# Fitting a Minibinder to a Glyoxalase-Family Enzyme

A tryptophan on one of the target's β-strands offers its broad indole ring to a binder, with methionine, phenylalanine and several acidic residues sharing the site. The target is a catechol 2,3-dioxygenase-like lactoylglutathione lyase family enzyme from Actinomycetes, and its partner is a 94-residue minibinder.

Target: MKLMFLYQPVTDLEATVAFYRDELGLDESWREGKTTAAFRLPGTEIELMLDTPPDDGPEWRAGGFFAVDSVEAFVAEHPNITWVGEIIDVPGGKSATFQDPAGNTVHLMDQSAPEPTD

Starting binder: DNLRIFFFPIQERRLPGGIREYRYLYRVKRPDEPRPSPPRFAIIRVSPSGRVDVTVSYVDDDELDDARAVARYLRRWAASKYPDARISVRLAKQ

Here is the predicted structure of the unmutated complex.
């Protein structure tokens, strides 16, 4: 498992962005619309992603997003852990979520090699 | 072409009219580059009418060829996932 970023749902994006930027002095990396912002974390290439959950859709819990070689293989090799929902298809691969024994969420993704274009 | 494209699912939303919106980050890397590109957005909207709209975002004009490669990949991926869909792909400069 390789950590790719930290996900943190927020209720007030602008207040939370101000906290990380002004109080903690972190550098904002990028934004998407009014719902998502990311911060660089000192000493690593890992970013903290702040995200406003949808009002009426599935809500992602706070946790790390980890790359694995194969989500399907990982799920098959760990039948005794708590899987949250089903494996989903995403561009480039698959994604799955599990909980540790303390109830913390862990998000998995894999990457198929991109199909090259001529 | 040795371009690798990495997609990270970050959000799924339900929009008015039964539209599903899937939001991804993408990063690209060639073997001769020391680091992947900065992360950028790709958004896929799937309507009940059988339309799939893909938006690939980029920031600077020197990213445009990479964004086009991502757009071509997502067009093929969407066509495989939604074989009866009418697919529209656009590039959006942030």
């Amino acid at each position: 498992m390789k950590l790719m970023f930290l996900y943190q749902p927020v209720t007030d994006l602008e207040a939370t962005v101000a906290f990380y930027r002004d109080e903690l002095g972190l550098d904002e990396s990028w934004r998407e619309g009014k719902t998502t912002a990311a911060f660089r974390l000192p000493g690593t290439e890992i970013e903290l992603m702040l995200d406003t959950p949808p009002d009426d859709g599935p809500e992602w819990r706070a946790g790390g997003f980890f790359a694995v070689d194969s989500v399907e293989a990982f799920v098959a090799e760990h039948p005794n852990i708590t899987w949250v929902g089903e494996i989903i298809d995403v561009p480039g691969g698959k994604s799955a979520t599990f909980q540790d024994p303390a109830g913390n969420t862990v998000h998995l993704m894999d990457q198929s090699a991109p199909e090259p274009t001529d | 072409d040795n371009l690798r494209i990495f997609f990270f699912p970050i959000q799924e939303r339900r929009l008015p009219g039964g539209i599903r919106e899937y939001r991804y980050l993408y990063r690209v890397k060639r073997p001769d580059e020391p680091r992947p590109s900065p992360p950028r957005f790709a958004i896929i909207r799937v309507s009940p009418s059988g339309r799939v709209d893909v938006t690939v975002s980029y920031v600077d004009d020197d990213e445009l060829d990479d964004a086009r490669a991502v757009a071509r990949y997502l067009r093929r991926w969407a066509a495989s996932k939604y074989p009866d869909a009418r697919i529209s792909v656009r590039l959006a400069k942030q």

Every structure and binding outcome here comes from computation rather than measurement. Each round mutates the parent sequence, the best design so far, and only predicted improvements are carried forward.

## The first strand and its neighbours

Round 1 makes I5L/E12A in the binder's first strand. Ile5 has no steady partner, and Glu12 grazes target Pro54, Pro58 and Trp60. How should binding compare with the parent sequence?

Prediction: Likely comparable. Leu5 makes a backbone hydrogen bond to target Gln111, while binder Gln11 loses its bond to target Asp51, perhaps an even trade.

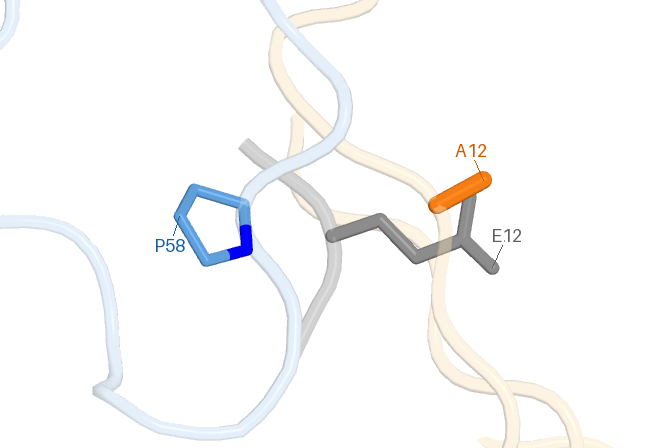
E12A beside target Pro58, with the old side chain gray, the new one orange and target residues blue. Only one of the repeated predictions is pictured each time, with dashes for its possible hydrogen bonds; the description keeps to bonds found in a majority of the models.

Round 2 shortens binder Ile10, which rests against target Phe5 and Met49. Is I10V likely to gain or lose affinity?

Prediction: Probably neither. Valine gives up target Phe5 but keeps Met49 and adds a backbone hydrogen bond to Trp60, which may compensate.

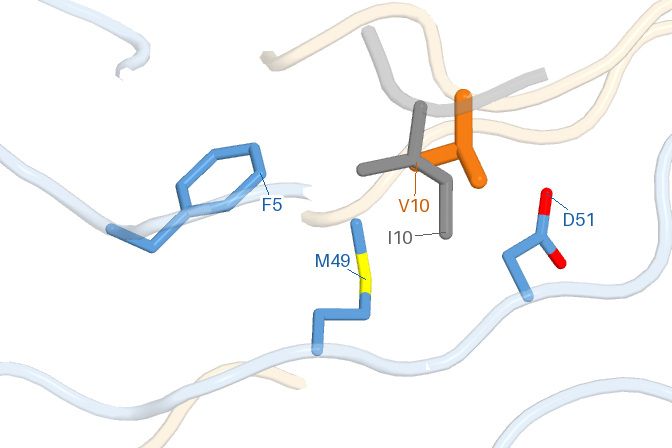
I10V with target Phe5, Met49 and Asp51.

Round 3 changes binder Phe6, which lies against target Gln111. Does F6L improve recognition?

Prediction: No, modelled recognition is about the same. Leucine reaches the same glutamine, so the aromatic ring seems dispensable.

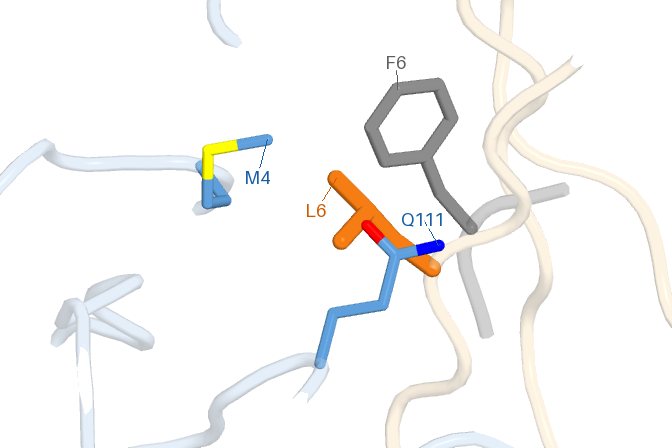
F6L with target Met4 and Gln111.

Round 4 puts R23Q/L25I into the second strand. Arg23 brushes target Glu32, Thr35 and Thr36, and Leu25 touches that tryptophan, Trp30. Would dropping this variant mean missing a better binder?

Prediction: No, it should bind about equally. Ile25 adds target Phe5 and Met49, while Gln23 has no steady partner. The extra packing brings no evident net benefit.

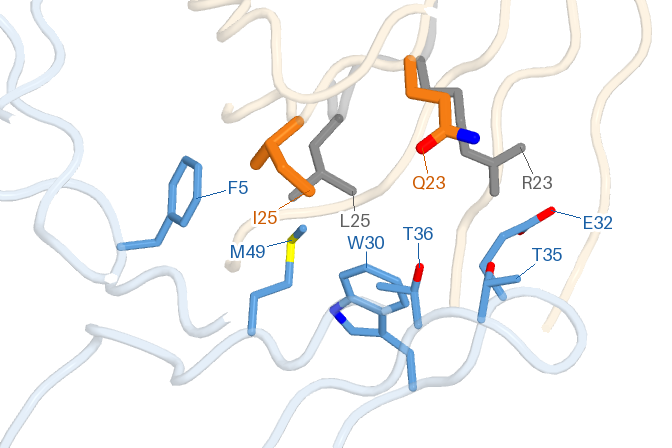
R23Q/L25I with target Phe5, Trp30, Glu32 and Met49.

## The first strand and the helix

Round 5 makes R4S/R68V. Binder Arg4 grazes target Gln111, and Arg68, on the helix, has no lasting contact. What outcome should we expect?

Prediction: Likely comparable to the parent sequence, though the variant cannot be placed reliably on the target. The result is therefore doubtful, and contacts cannot explain it.

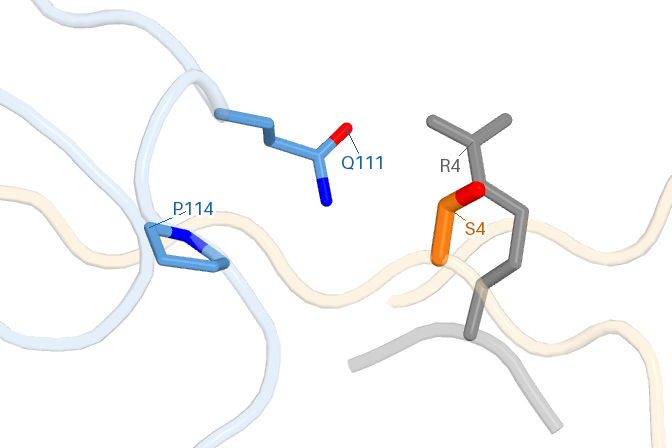
R4S with target Gln111 and Pro114.

Round 6 makes E12D/S80R. Binder Glu12 skims target Pro54, Pro58 and Trp60, and helical Ser80 has no steady partner. Will affinity rise or fall?

Prediction: It likely rises, and E12D/S80R enters the parent sequence. Asp12 only grazes target Pro54, and Arg80 makes no steady contact. Nearby, binder Arg14 gains a salt bridge to target Asp56, and binder Gln11 moves its hydrogen bond from target Asp51 to the Pro58 backbone. The benefit may be indirect, and neither mutation can claim it alone.

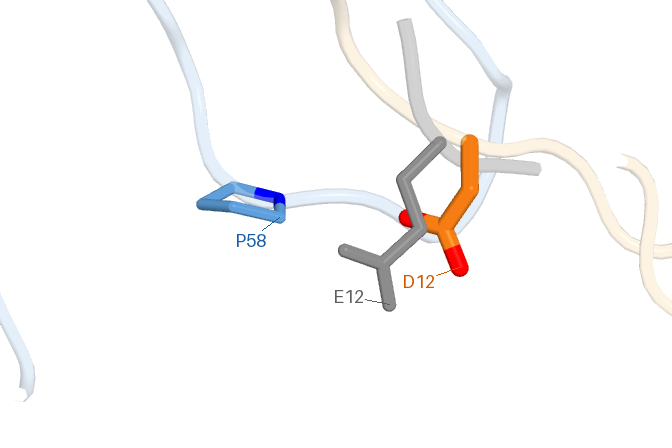
E12D with target Pro58.

Round 7 makes I5Q/Q11D. The backbone of binder Ile5 now bonds to target Gln111, while Gln11 contacts target Pro54, Pro58 and Trp60. Is the target recognized better?

Prediction: No, computed recognition is little changed. Gln5 keeps the backbone bond, but Asp11 sits near the like charge of target Asp51. New contacts elsewhere, including binder Arg40 against target Trp30, may offset the repulsion.

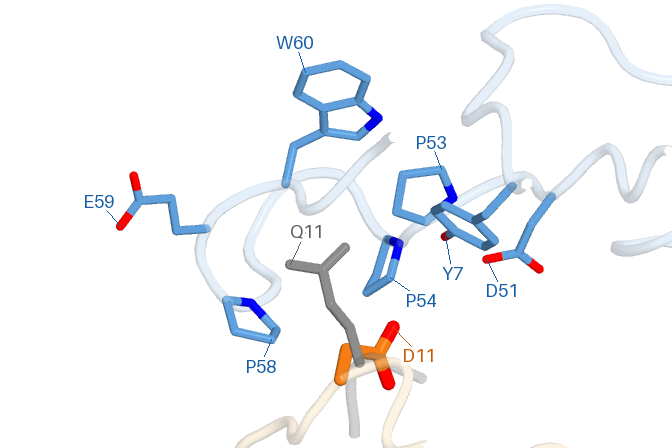
Q11D with target Asp51, Pro54, Pro58 and Trp60.

## Around target Trp30 and Pro91

Round 8 changes binder Pro39, a loop residue that touches target Glu47 and makes a backbone hydrogen bond to Trp30. Would skipping P39G cost us a better binder?

Prediction: Yes, predicted binding is far better, and P39G joins the parent sequence. Glycine itself only brushes target Trp30 and Glu32, but the binder shifts. Its Pro38 settles on target Trp30, its Arg27 forms a salt bridge with target Glu47, and its Arg40 bonds to the backbone of target Arg31. Replacing a rigid ring with the smallest, most flexible residue plausibly lets these neighbours engage.

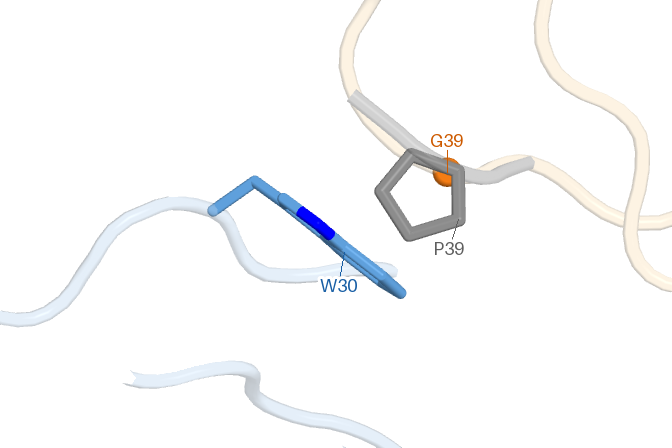
P39G with target Trp30, the old binder laid onto the new pose.

Round 9 makes W77K in the helix. Binder Trp77 covers target Val90 and Pro91 and hydrogen-bonds to the Val90 backbone. How should the variant compare?

Prediction: Likely severely impaired. Lysine merely skims target Pro91, Gly92 and Ala113. A flexible, charged chain seems a poor substitute for an indole that supplies both a flat surface and a well-placed hydrogen bond donor.

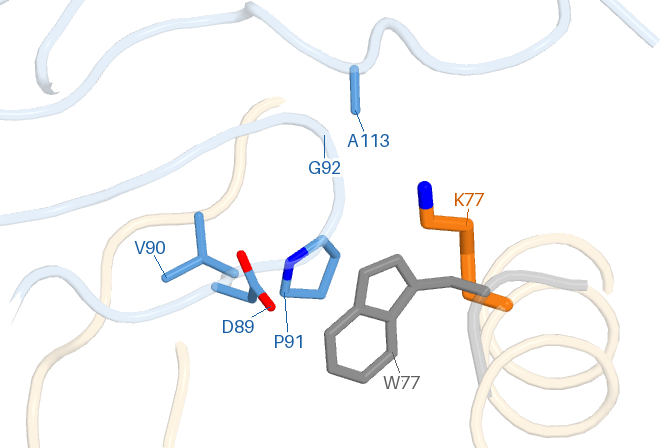
W77K with target Val90, Pro91, Gly92 and Ala113.

## The binder's sheet against the target's strands

Round 10 makes I10T/G39I. Binder Ile10 now nestles against target Tyr7, Met49 and Phe65, with a backbone bond to Trp60, while Gly39 grazes target Trp30 and Glu32. Is affinity gained or lost?

Prediction: A large loss is likely. Thr10 keeps only target Met49. Ile39 touches and bonds to target Trp30, but the contacts that binder Pro38 and Arg27 gained in round 8 vanish. A hydroxyl in a nonpolar patch and renewed bulk in the loop could both contribute.

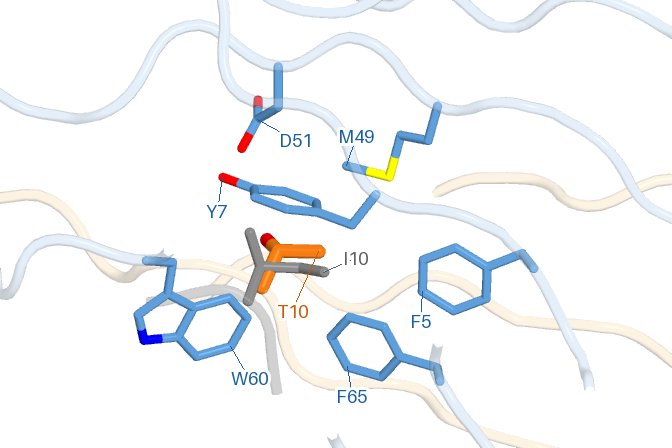
I10T with target Phe5, Tyr7, Met49 and Phe65.

Round 11 makes F8V/R23M. Binder Phe8 sits among target Met4, Phe5, Phe65 and Met109. Binder Arg23 now hydrogen-bonds to target Thr36 and pairs with Asp51. Does recognition improve?

Prediction: No, it is predicted to worsen greatly, and no reliable bound arrangement emerges. Shrinking a hydrophobic anchor and removing a salt bridge are both plausible causes, but there are no dependable contacts to check.

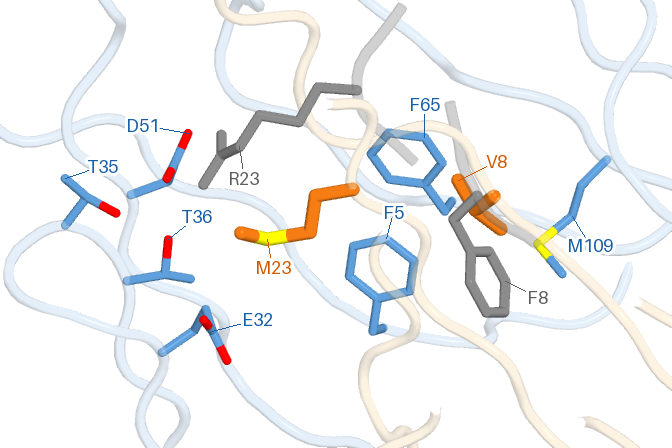
F8V/R23M with target Phe5, Thr36, Asp51, Phe65 and Met109.

Round 12 makes L25M/F41Y. Binder Leu25 touches target Phe5, Trp30 and Met49, and Phe41, in the binder's third strand, meets target Glu32, Thr36 and Met49. Would discarding the pair lose a better binder?

Prediction: No, expected binding declines sharply. Met25 keeps leucine's partners, but Tyr41 trades target Thr36 and Met49 for Trp30. The binder shifts, losing contacts from its Phe8, Ile10 and Arg27. Even conservative mutations can apparently unsettle this face.

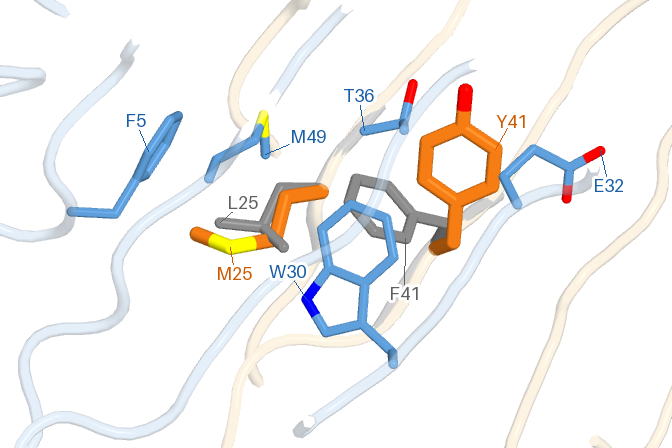
L25M/F41Y with target Phe5, Trp30, Glu32, Thr36 and Met49, the old binder laid onto the new pose.

## The target's loops and Glu32

Round 13 makes R4Y/W77L. Binder Arg4 lightly touches target Gln111, and Trp77 holds target Val90 and Pro91. Where should this variant stand against the parent sequence?

Prediction: Likely far below it. Tyr4 gains target Pro114, but Leu77 keeps only Pro91, and binder Tyr73 loses target Pro91 and Gly92. Given round 9, the missing indole is the likelier cause.

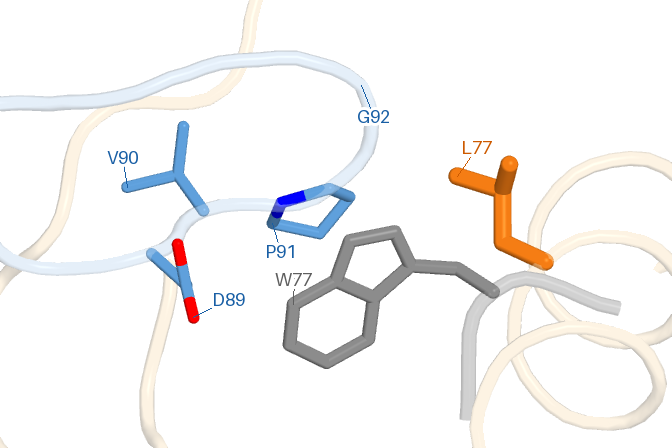
W77L with target Asp89, Val90, Pro91 and Gly92.

Round 14 makes F7E/F41M. Binder Phe7 leans on target Pro91, and Phe41 on target Glu32, Thr36 and Met49. Which way does affinity move?

Prediction: Probably steeply down. Glu7 still reaches target Pro91 but brings charge to a nonpolar contact. Met41 exchanges target Met49 for Trp30, and binder Arg23 loses its salt bridge. Either mutation could be responsible.

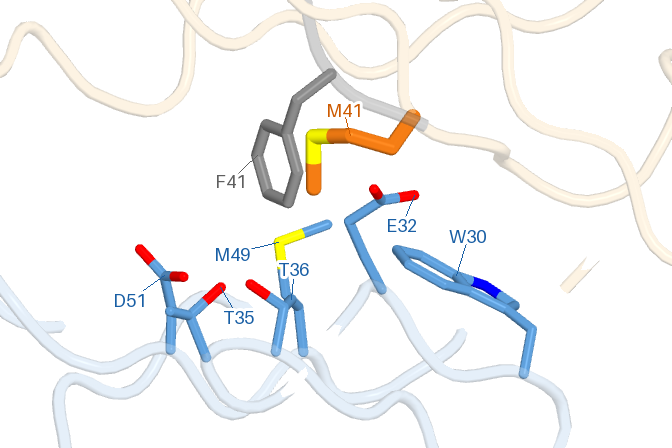
F41M with target Trp30, Glu32, Thr36 and Met49.

Round 15 puts P9L/Q11Y into the first strand. Pro9 contacts target Val90 and Ser95, and Gln11 now rests on target Pro53 and Pro54. Does the pair improve recognition?

Prediction: Yes, modelled recognition improves, and the parent sequence takes both. Leu9 meets target Ile88 and Val90, while Tyr11 lies against target Pro54 and Trp60. Larger nonpolar surfaces probably suit these loops, though the two contributions cannot be separated.

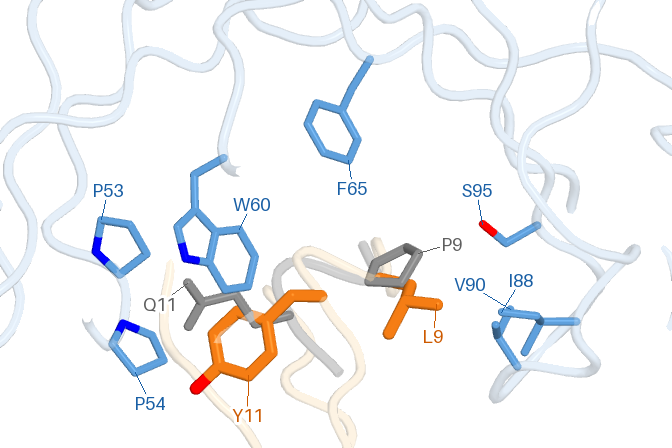
P9L/Q11Y with target Pro54, Trp60, Ile88 and Val90.

Round 16 makes F6N/W77M. Binder Phe6 now only grazes target Gln111, while Trp77 spans target Val90, Pro91 and Glu115. Would leaving this variant out forfeit a better binder?

Prediction: No, predicted binding declines. Asn6 still grazes target Gln111, but Met77 retains only Pro91, and binder Lys81 loses its salt bridge to target Asp89. Methionine cannot donate the indole's hydrogen bond, so suspicion again falls on position 77.

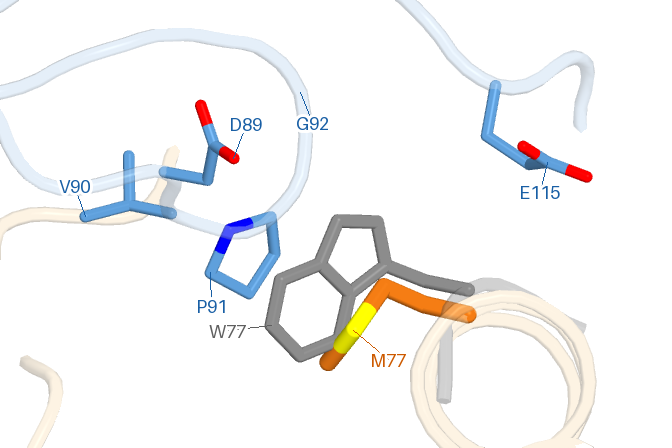
W77M with target Asp89, Val90, Pro91 and Glu115.

Round 17 makes F41N/S57R. Binder Phe41 lies on target Glu32, Thr36 and Met49, and Ser57, in the binder's fourth strand, just reaches that glutamate. What binding outcome follows?

Prediction: Likely comparable to the parent sequence. Asn41 hydrogen-bonds to target Glu32, and Arg57 forms a salt bridge with it. These polar contacts may repay the lost aromatic packing.

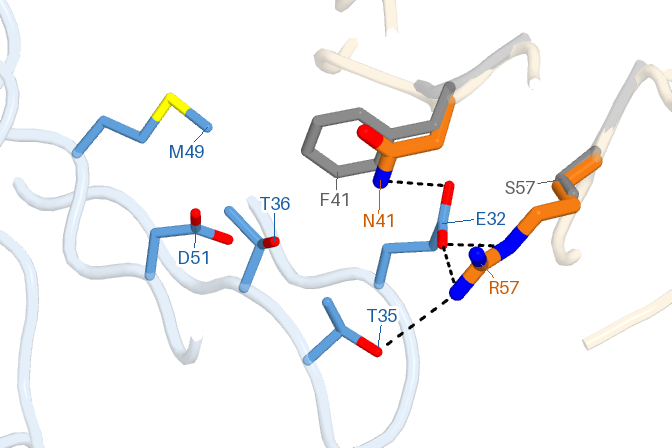
F41N/S57R with target Glu32, Thr36 and Met49.

Round 18 changes Tyr73 on the binder's helix, which touches target Pro91, Glu115 and Thr117 and bonds to the backbones of Gly92 and Glu115. Does Y73I gain or lose affinity?

Prediction: Affinity probably holds. Isoleucine loses the hydrogen bonds and target Pro91 but keeps Glu115 and Thr117, and binder Leu3 also settles against Thr117. Packing along the target's tail may be enough.

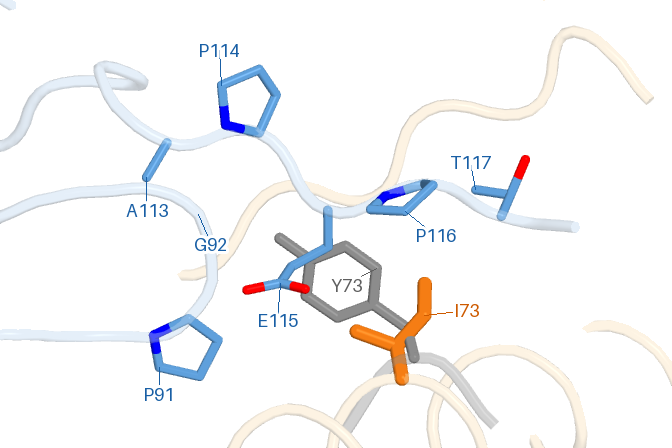
Y73I with target Pro91, Gly92, Glu115 and Thr117.

## The whole interface

The best design comes from round 15 and carries P9L/Q11Y/E12D/P39G/S80R. It is predicted to bind far better than the start, with a confidently modelled interface.

Final binder: DNLRIFFFLIYDRRLPGGIREYRYLYRVKRPDEPRPSPGRFAIIRVSPSGRVDVTVSYVDDDELDDARAVARYLRRWAARKYPDARISVRLAKQ

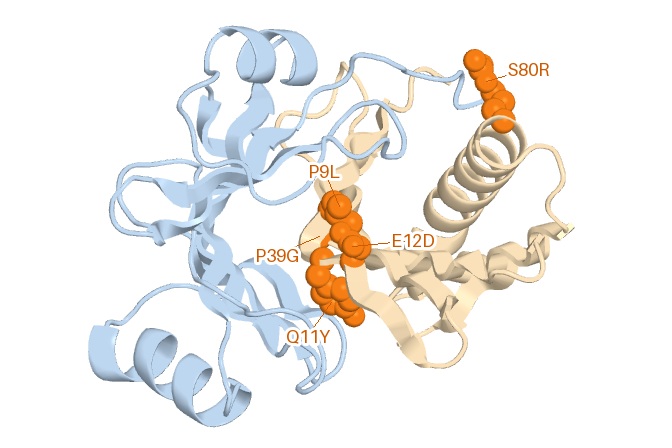
The final complex, with the target pale blue, the binder pale orange and side chains that differ from the start as orange spheres.

What does this target want? The predictions favor a hydrophobic centre, with binder Phe8, Ile10 and Leu25 covering the patch around target Phe5, Met49 and Phe65, flanked by binder Leu9 and Tyr11 on the target's loops. The clearest preferences are for binder Trp77 over target Val90 and Pro91, and for glycine at binder position 39, which appears to let the neighbouring proline reach target Trp30.

Around that centre, the favored design meets acid with base: binder Arg13, Arg23, Arg27, Arg80 and Lys81 pair with target Asp56, Asp51, Glu47, Glu115 and Asp89, respectively. Binder position 6 tolerates leucine and 73 isoleucine, while 41 accepts phenylalanine, or asparagine alongside Arg57.

The predictions discourage replacing binder Trp77. With less certainty, since the mutations come in pairs, they also discourage bulk at binder position 39, a small residue at 8, polarity at 7 or 10, removing an engaged Arg23, methionine at 25, and tyrosine or methionine at 41.